# Side-chain substitutions in a nanobody directed at a dirigent protein

A histidine in a loop of the target, a dirigent protein from the BOP clade of grasses, meets all three complementarity-determining regions (CDRs) of the starting nanobody. Its ring offers both a flat packing surface and hydrogen-bonding nitrogens. All structures and outcomes described here come from computation, and none from experiment.

Target sequence: MHDVLTGATPTAVQVLNGPGGHFGDTIVIDDVLTATASRSSSAVGRAMGQYIWASAGNPELLVSMEVVLTSGPYAGSSVTVVGRDDIGAPVRELSVVGGTGQFRMATGYVLWKTVSLDHPNAVLELDVYVNP

Starting nanobody: QVQLVESGGGSVQAGGSLRLSCAASGSTSSIDGMGWYRQAPGKQRELVAAIIPYDYPNYADFVKGRFTISRDNAKNTVYLQMNSLKPEDTAVYYCKAVLKIPGRVYRYEDYWGQGTQVTVSS

Predicted complex (target, then binder):
């Protein structure tokens, strides 16, 4: 997942600024998912939604996104991912709270880790575990 | 606009320590993050450490445990304490400031210092 806030074609845009700090800052995303951490590797999906700086004192995000597959046998199907992202932790766990298409009524979890962070830009690895 | 002035570079023997400083001046209220990058000859510039939102430190994997980044918000200055230096740490070290600029949407601009040489001899 490639979260790009800089350049001419960002995938993430801050739409709200919180009250006097980072708390409440809200970013809308349409991030590309690739097969590897390389931006040039095959696109496999999109992560679309938002994240919010939702802690007054810690670098913790509330993530709400739809993970849509764009290639493979499940292309067009999606899972709904919601959870707390403590970016200070090496691995973060988010919930799969539903899905569409072949993932209808899905449950599960996502293991979420930062491959690289060149503030404000990030590359994130998602290990998605879905119960049918 | 932001201007960045690095200091504290130099030569040291392996196992030694250096402390780098980067002072920001100008439109410093727009700074969203500050940090250090390095570039060895023939290599790409790489992140070493940065202070990101919530004054949270972010380190590259290769420097964790040896380097410590800190910030003096009153002076808009970041420091990099480099301990247990190795010859492979030899590079030009650049300060970067990331500014968050208001507009129709918020955008980010990078500002770079001129760099300071760090040389670690075996």
């Amino acid at each position: 997942m490639h979260d790009v806030l800089t350049g001419a074609t960002p995938t993430a845009v801050q739409v709200l600024n919180g009250p006097g700090g980072h708390f409440g800052d809200t970013i809308v995303i349409d991030d590309v998912l690739t097969a590897t951490a390389s931006r040039s590797s095959s696109a496999v999906g999109r992560a679309m939604g938002q994240y919010i700086w939702a802690s007054a004192g810690n670098p913790e995000l509330l993530v709400s996104m739809e993970v849509v597959l764009t290639s493979g046998p499940y292309a067009g199907s999606s899972v709904t991912v919601v959870g707390r992202d403590d970016i200070g932790a090496p691995v973060r766990e988010l919930s799969v709270v539903g899905g569409t298409g072949q993932f209808r009524m899905a449950t599960g979890y996502v293991l979420w880790k930062t491959v690289s962070l060149d503030h404000p830009n990030a590359v994130l690895e998602l290990d998605v575990y879905v119960n049918p | 606009q932001v201007q960045l002035v690095e200091s504290g570079g130099g030569s040291v023997q392996a196992g030694g320590s250096l402390r780098l400083s980067c002072a920001a001046s100008g439109s410093t209220s727009s700074i969203d993050g500050m940090g250090w990058y390095r570039q060895a000859p023939g290599k790409q510039r790489e992140l070493v450490a940065a202070i990101i939102p919530y004054d949270y430190p972010n380190y590259a994997d290769f420097v964790k445990g040896r380097f410590t980044i800190s910030r003096d918000n009153a002076k808009n200055t970041v420091y990099l304490q480099m301990n247990s230096l190795k010859p492979e740490d030899t590079a030009v070290y650049y300060c970067k400031a990331v500014l968050k600029i208001p507009g129709r949407v918020y955008r980010y601009e990078d500002y770079w210092g001129q760099g300071t040489q760090v040389t670690v001899s075996s």

Residues are numbered sequentially along each chain, without an antibody numbering scheme. The histidine is target His119. Each candidate is built from and compared with the working design, the best so far, which is initially the starting nanobody.

## 1. Tyr54Asn

With Tyr54Asn in CDR2, the nanobody is predicted to bind worse. The tyrosine lies against target His22, Trp53 and the stretch from Ser55 to Pro59, and hydrogen-bonds to the Ser55 backbone. The candidate cannot be placed with confidence, but asparagine is probably too small to cover this broad surface. Tyr54 stays.

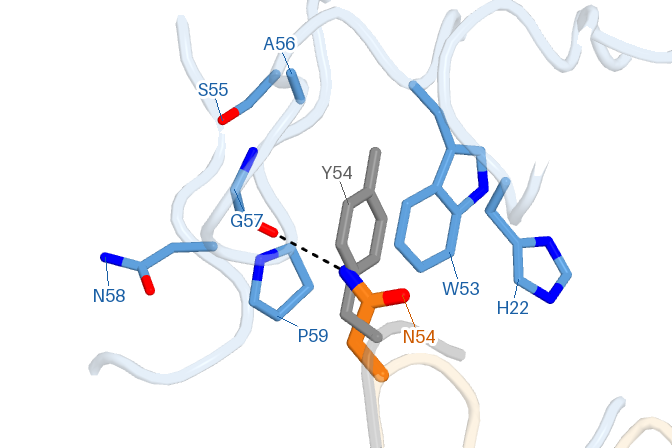
Tyr54Asn beside target His22, Trp53 and Ser55 to Pro59, with the old side chain gray, the new one orange and target residues blue. Dashes in these pictures mark polar contacts in a single prediction; the description keeps to bonds found in a majority of the models.

## 2. Tyr56Phe + Lys100Gln

Predicted binding is essentially unchanged by Tyr56Phe + Lys100Gln. In CDR2, phenylalanine still rests on target Pro59 and Gly88 but lacks the hydroxyl that bonds to the Gly88 backbone. In CDR3, glutamine retains the hydrogen bond to target Gln14 while giving up the salt bridge to Asp25. Binder Tyr54 also leaves target His22. Neither lost polar contact appears essential here, and the pair is not adopted.

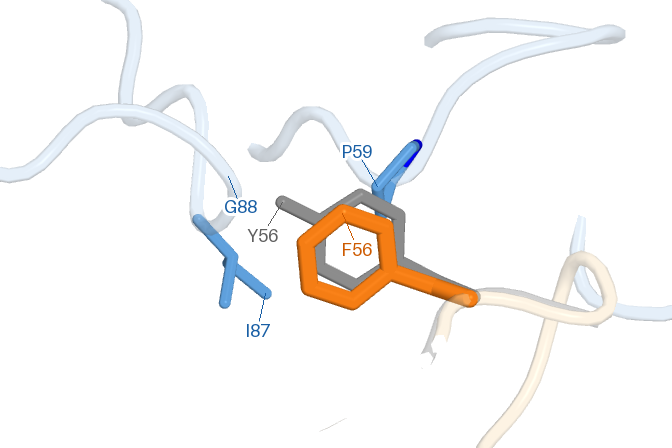
Tyr56Phe with target Pro59, Ile87 and Gly88.

## 3. Tyr56His + Tyr106Leu

Tyr56His + Tyr106Leu scores below the working design. Before substitution, Tyr56 covers target Pro59 and Gly88, while Tyr106 in CDR3 lies on target Gln14 and Asn17. Both replacements are smaller and might cover less surface, but the candidate's pose is uncertain and their effects cannot be separated. Both tyrosines remain.

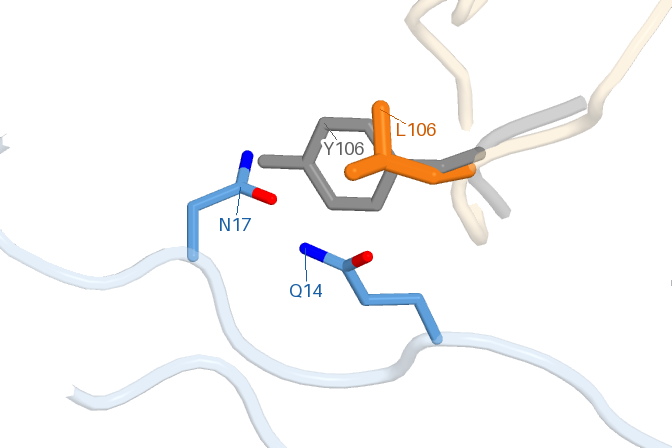
Tyr106Leu with target Gln14 and Asn17.

## 4. Tyr108Val

The predicted effect of Tyr108Val in CDR3 is neutral. Valine keeps the tyrosine's contacts with target Leu5 and Pro120 and adds Thr6. Nearby, binder Lys96 bonds to the target His119 backbone, Val98 reaches target Pro120, and Tyr106 pairs backbone to backbone with target Gln14. These additions bring no clear gain, although a large ring seems unnecessary here. The substitution is not retained.

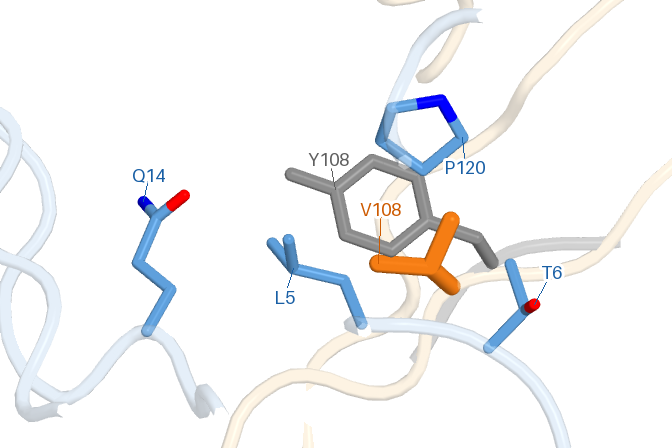
Tyr108Val with target Leu5, Thr6, Gln14 and Pro120.

## 5. Gly33Ala

Gly33Ala in CDR1 scores level with the working design. Glycine only grazes target His119, whereas the added methyl group sits against it. Binder Val98 meanwhile loses that histidine, so one small nonpolar contact may simply replace another. Gly33 stays.

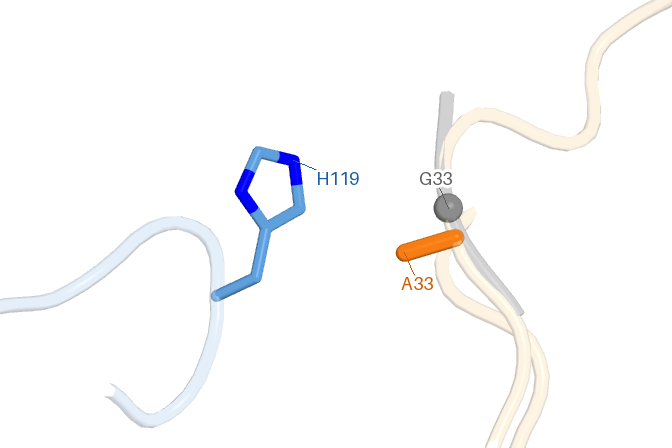
Gly33Ala with target His119.

## 6. Tyr56Ala

Predicted affinity decreases with Tyr56Ala. Alanine removes both the ring that covers target Pro59 and Gly88 and the hydroxyl that bonds to the Gly88 backbone, and no reliable pose emerges. Since phenylalanine is tolerated in candidate 2, the ring is the likelier loss, consistent with the tendency of aromatic faces to stack on proline. Tyr56 is kept.

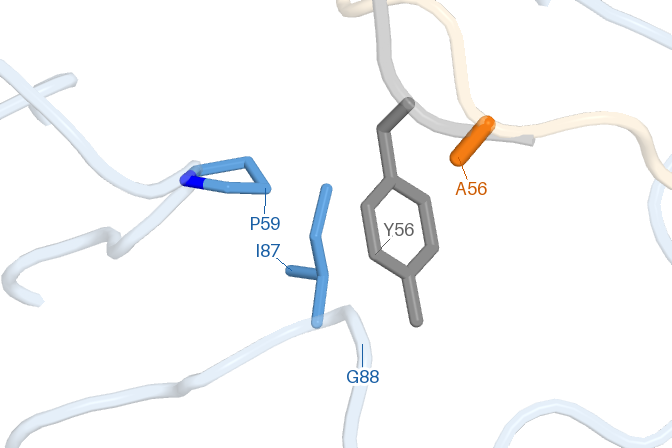
Tyr56Ala with target Pro59, Ile87 and Gly88.

## 7. Pro53Thr

For Pro53Thr in CDR2, the predicted effect is negative. The proline nestles among target His22, Trp53 and His119, and its constrained backbone may help position binder Tyr54. Threonine is more polar and less restrictive, which could disturb either role, though the candidate's placement is too uncertain to tell. The proline remains.

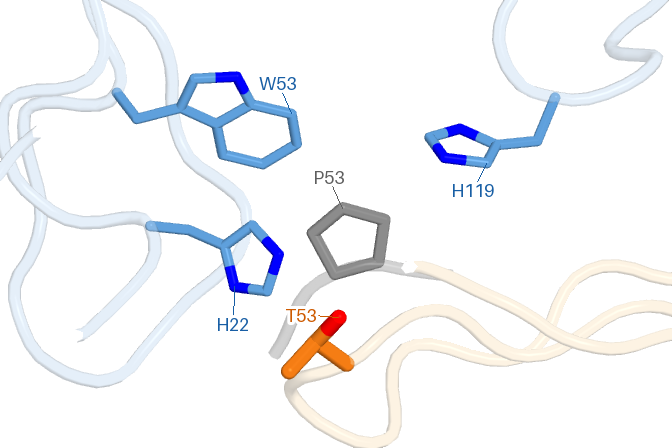
Pro53Thr laid onto the earlier design's pose, with target His22, Trp53 and His119.

## 8. Asp32Ser + Tyr56His

The candidate carrying Asp32Ser + Tyr56His is predicted to bind worse. Asp32 in CDR1 hydrogen-bonds to target His22 and His119, which a shorter, uncharged serine might fail to span. Histidine again replaces the ring over target Pro59 and Gly88. With no dependable pose and two changes at once, the cause is unresolved, and neither is carried forward.

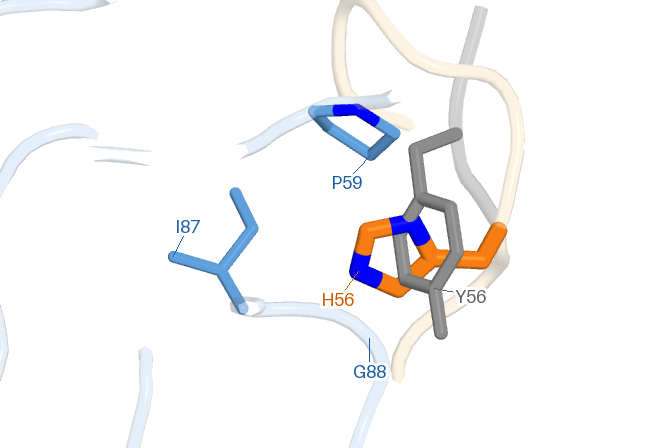
Tyr56His with target Pro59, Ile87 and Gly88.

## 9. Lys100Pro

Lys100Pro greatly reduces predicted binding. Proline can supply neither the lysine's hydrogen bond to target Gln14 nor its salt bridge to Asp25, and the complex is not modelled confidently. Because glutamine is tolerated in candidate 2, charge alone is an unlikely explanation. Lost hydrogen bonding or a distorted CDR3 backbone is more plausible. Lys100 stays.

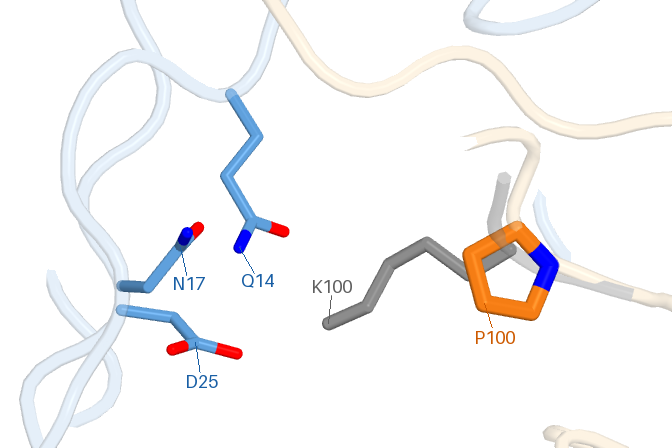
Lys100Pro with target Gln14, Asn17 and Asp25.

## 10. Gly35Asp + Asp110Asn

Predicted affinity increases with Gly35Asp + Asp110Asn. Neither original residue contacts the target consistently. Asp35 in CDR1 now lies against target His119 and hydrogen-bonds to it, as suits a carboxylate beside an imidazole. Asn110 in CDR3 sheds a negative charge and only brushes target Thr6, His119 and Pro120.

The surroundings also adjust. Binder Leu47 meets target Leu117, Ile52 reaches target Ile87, and Lys96 bonds to the His119 backbone. Binder Asp32 and Pro53 release that histidine, and Tyr37 stops packing against target Asp118. The contacts point toward Asp35, but neither substitution is isolated. Both enter the working design.

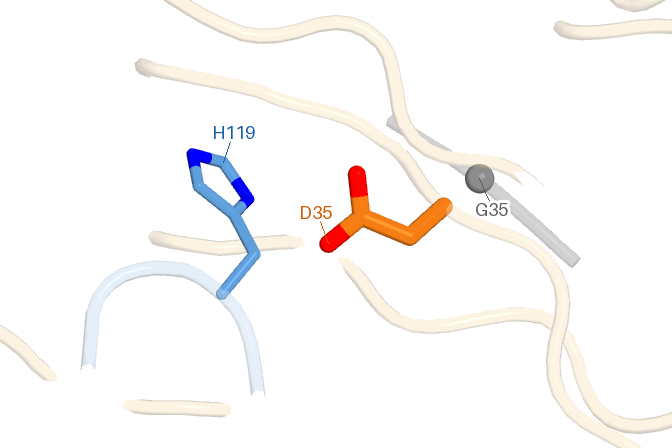
Gly35Asp with target His119.

## 11. Ile52Leu

With Ile52Leu in CDR2, predicted binding is improved. Leucine preserves the contacts with target Ile87 and His119 and adds Leu117. Moving the branch one carbon farther from the backbone probably fits this largely nonpolar patch more closely. The gain comes despite lost hydrogen bonds from binder Lys100 to target Asn17 and from binder Tyr108 to target Gln14. Leu52 is carried forward.

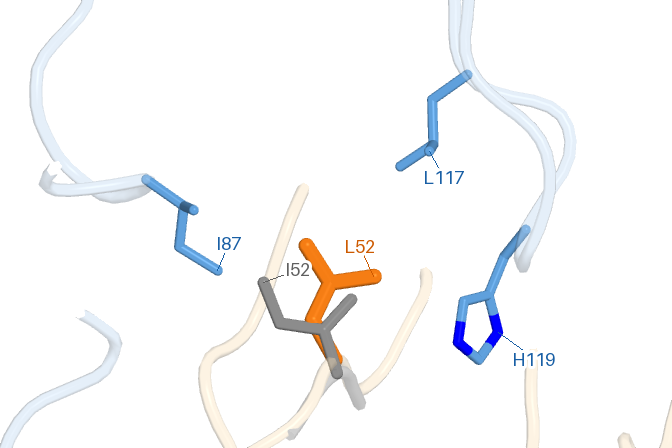
Ile52Leu with target Ile87, Leu117 and His119.

## 12. Asp35Gly + Asn58Tyr

Asp35Gly + Asn58Tyr scores far below the working design. Glycine abandons the packing and hydrogen bond at target His119, while tyrosine in CDR2 leans on target Leu117, which the asparagine scarcely reaches. Binder Asp32, Tyr37 and Pro53 recover their starting contacts, but Leu47, Leu52 and Tyr54 lose target Leu117, Ile87 and Ser55, respectively. This near reversal of the rearrangement in candidate 10 suggests that Asp35 organizes the region, although the tyrosine may contribute to the loss. Neither is adopted.

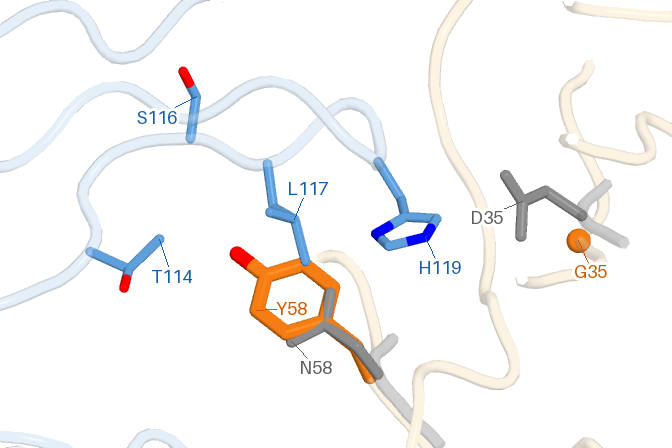
Asn58Tyr + Asp35Gly with target Thr114, Ser116, Leu117 and His119.

## 13. Tyr56His

Tyr56His alone leaves predicted binding about the same. Histidine holds on to target Pro59 and trades Gly88 for Ile87, so a smaller aromatic ring apparently suffices. This shifts suspicion toward Tyr106Leu and Asp32Ser in candidates 3 and 8, with the caveat that the working design has since changed. Tyr56 remains.

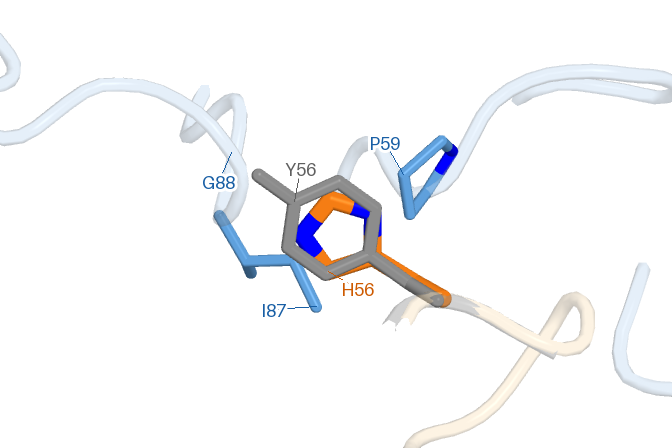
Tyr56His with target Pro59, Ile87 and Gly88.

## 14. Ile51Ser

The predicted effect of Ile51Ser in CDR2 is strongly negative. Both residues make only marginal contact with target His119, so direct interactions do not explain it. Isoleucine here usually faces the nanobody core, and a small polar replacement may loosen the loop's support. Consistent with this, binder Leu52 loses target Ile87, and Tyr54 loses its packing on target Ser55 while bonding to the Phe23 backbone. Ile51 stays.

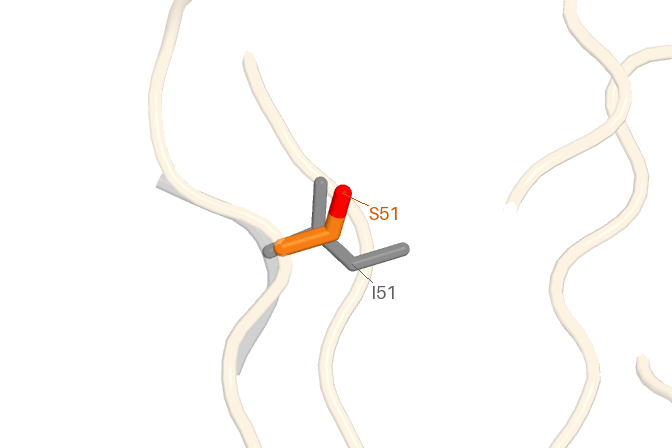
Ile51Ser, with no target residue near enough to be drawn.

## 15. Lys100Thr + Tyr106Asn

With Lys100Thr + Tyr106Asn, the nanobody is predicted to bind much worse. The short threonine makes no lasting contact where lysine engages target Gln14 and Asp25. Asparagine retains a hydrogen bond to target Asn17 but loses the tyrosine's packing on Gln14 and Asn17 and its backbone pairing with Gln14. Binder Tyr108 gains a bond to Gln14, and Tyr54 trades packing on target Ser55 for Ala56. CDR3 appears to lose much of its hold, though neither substitution can be singled out. Both are set aside.

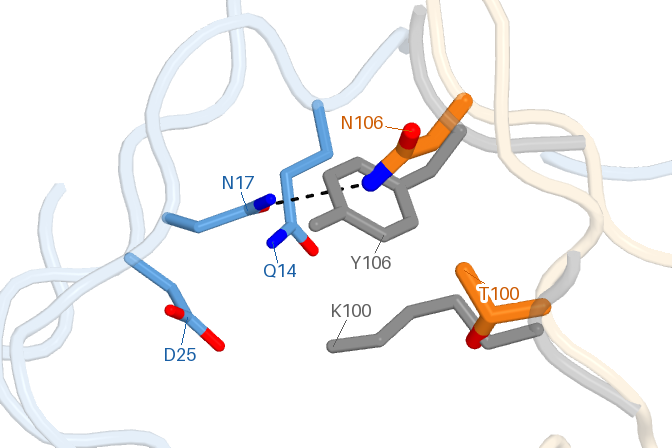
Tyr106Asn + Lys100Thr with target Gln14, Asn17 and Asp25.

## 16. Tyr108His

Tyr108His is predicted to bind better than the working design. Histidine touches only target Leu5, giving up Thr6 and Pro120, so its own contacts do not account for the gain. Binder Tyr106, however, extends onto target Val15 and Leu16, and Lys100 moves its hydrogen bond from target Gln14 to Asn17. The histidine may let CDR3 settle more closely along this strand. Smaller size alone seems insufficient, since valine is neutral in an earlier background. His108 is carried forward.

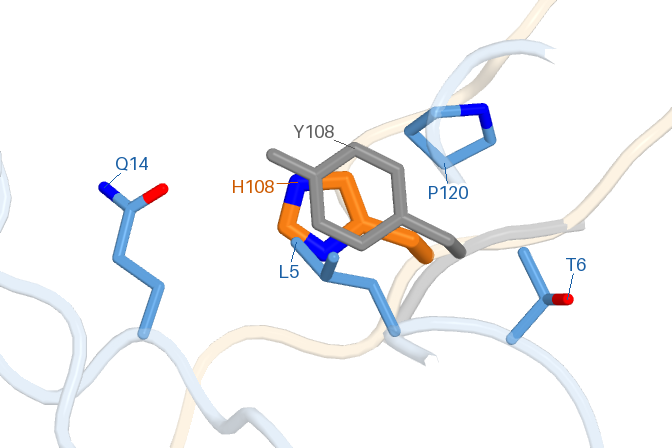
Tyr108His with target Leu5, Thr6, Gln14 and Pro120.

## 17. Asp32Tyr + Asn58Tyr

Predicted affinity holds steady with Asp32Tyr + Asn58Tyr. Tyr32 exchanges the aspartate's hydrogen bond to target His22 for packing on His22 and His119. Binder position 58 rests on target Leu117 with either side chain, and Lys100 regains its bond to target Gln14. The tolerance of Tyr58 here further implicates the removal of Asp35 in candidate 12, without isolating it. The pair is not adopted.

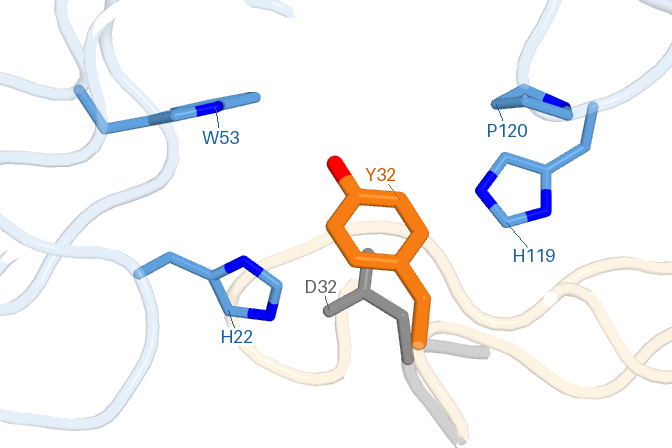
Asp32Tyr with target His22, Trp53, His119 and Pro120.

## The resulting design and the preferences of the site

The best design is candidate 16, which differs from the start by Gly35Asp + Ile52Leu + Tyr108His + Asp110Asn. It is predicted to bind far better than the starting nanobody, and its interface is modelled with confidence.

Final nanobody: QVQLVESGGGSVQAGGSLRLSCAASGSTSSIDGMDWYRQAPGKQRELVAAILPYDYPNYADFVKGRFTISRDNAKNTVYLQMNSLKPEDTAVYYCKAVLKIPGRVYRHENYWGQGTQVTVSS

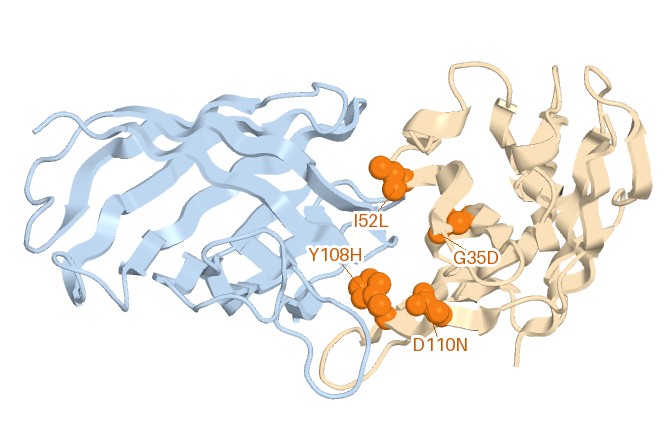
The whole final complex, with the target pale blue, the nanobody pale orange and side chains that differ from the start as orange spheres.

Around target His119, the predictions favor a hydrogen-bond acceptor, aspartate, at binder position 35, enclosed by nonpolar neighbors. Leu52 links the histidine to target Ile87 and Leu117, while binder Ala50 and Val98 also lie against it. Binder Tyr37 and Lys96 meet target Asp118 with a hydrogen bond and a salt bridge, although neither is varied here.

In CDR2, the predictions favor a hydrophobic Ile51 for support, Pro53 against target His22 and Trp53, the broad ring of Tyr54, and an aromatic residue at position 56 over target Pro59. In CDR3, they favor a long polar side chain at position 100, tyrosine at 106 along target Gln14 to Asn17, and histidine at 108.

The changes to avoid are small replacements at binder positions 51, 54 and 56, threonine at 53, proline at 100 and, on evidence from paired substitutions, removing Asp35 or shortening 100 and 106 together. Added bulk at 33, or at 32 and 58 together, brings no predicted benefit.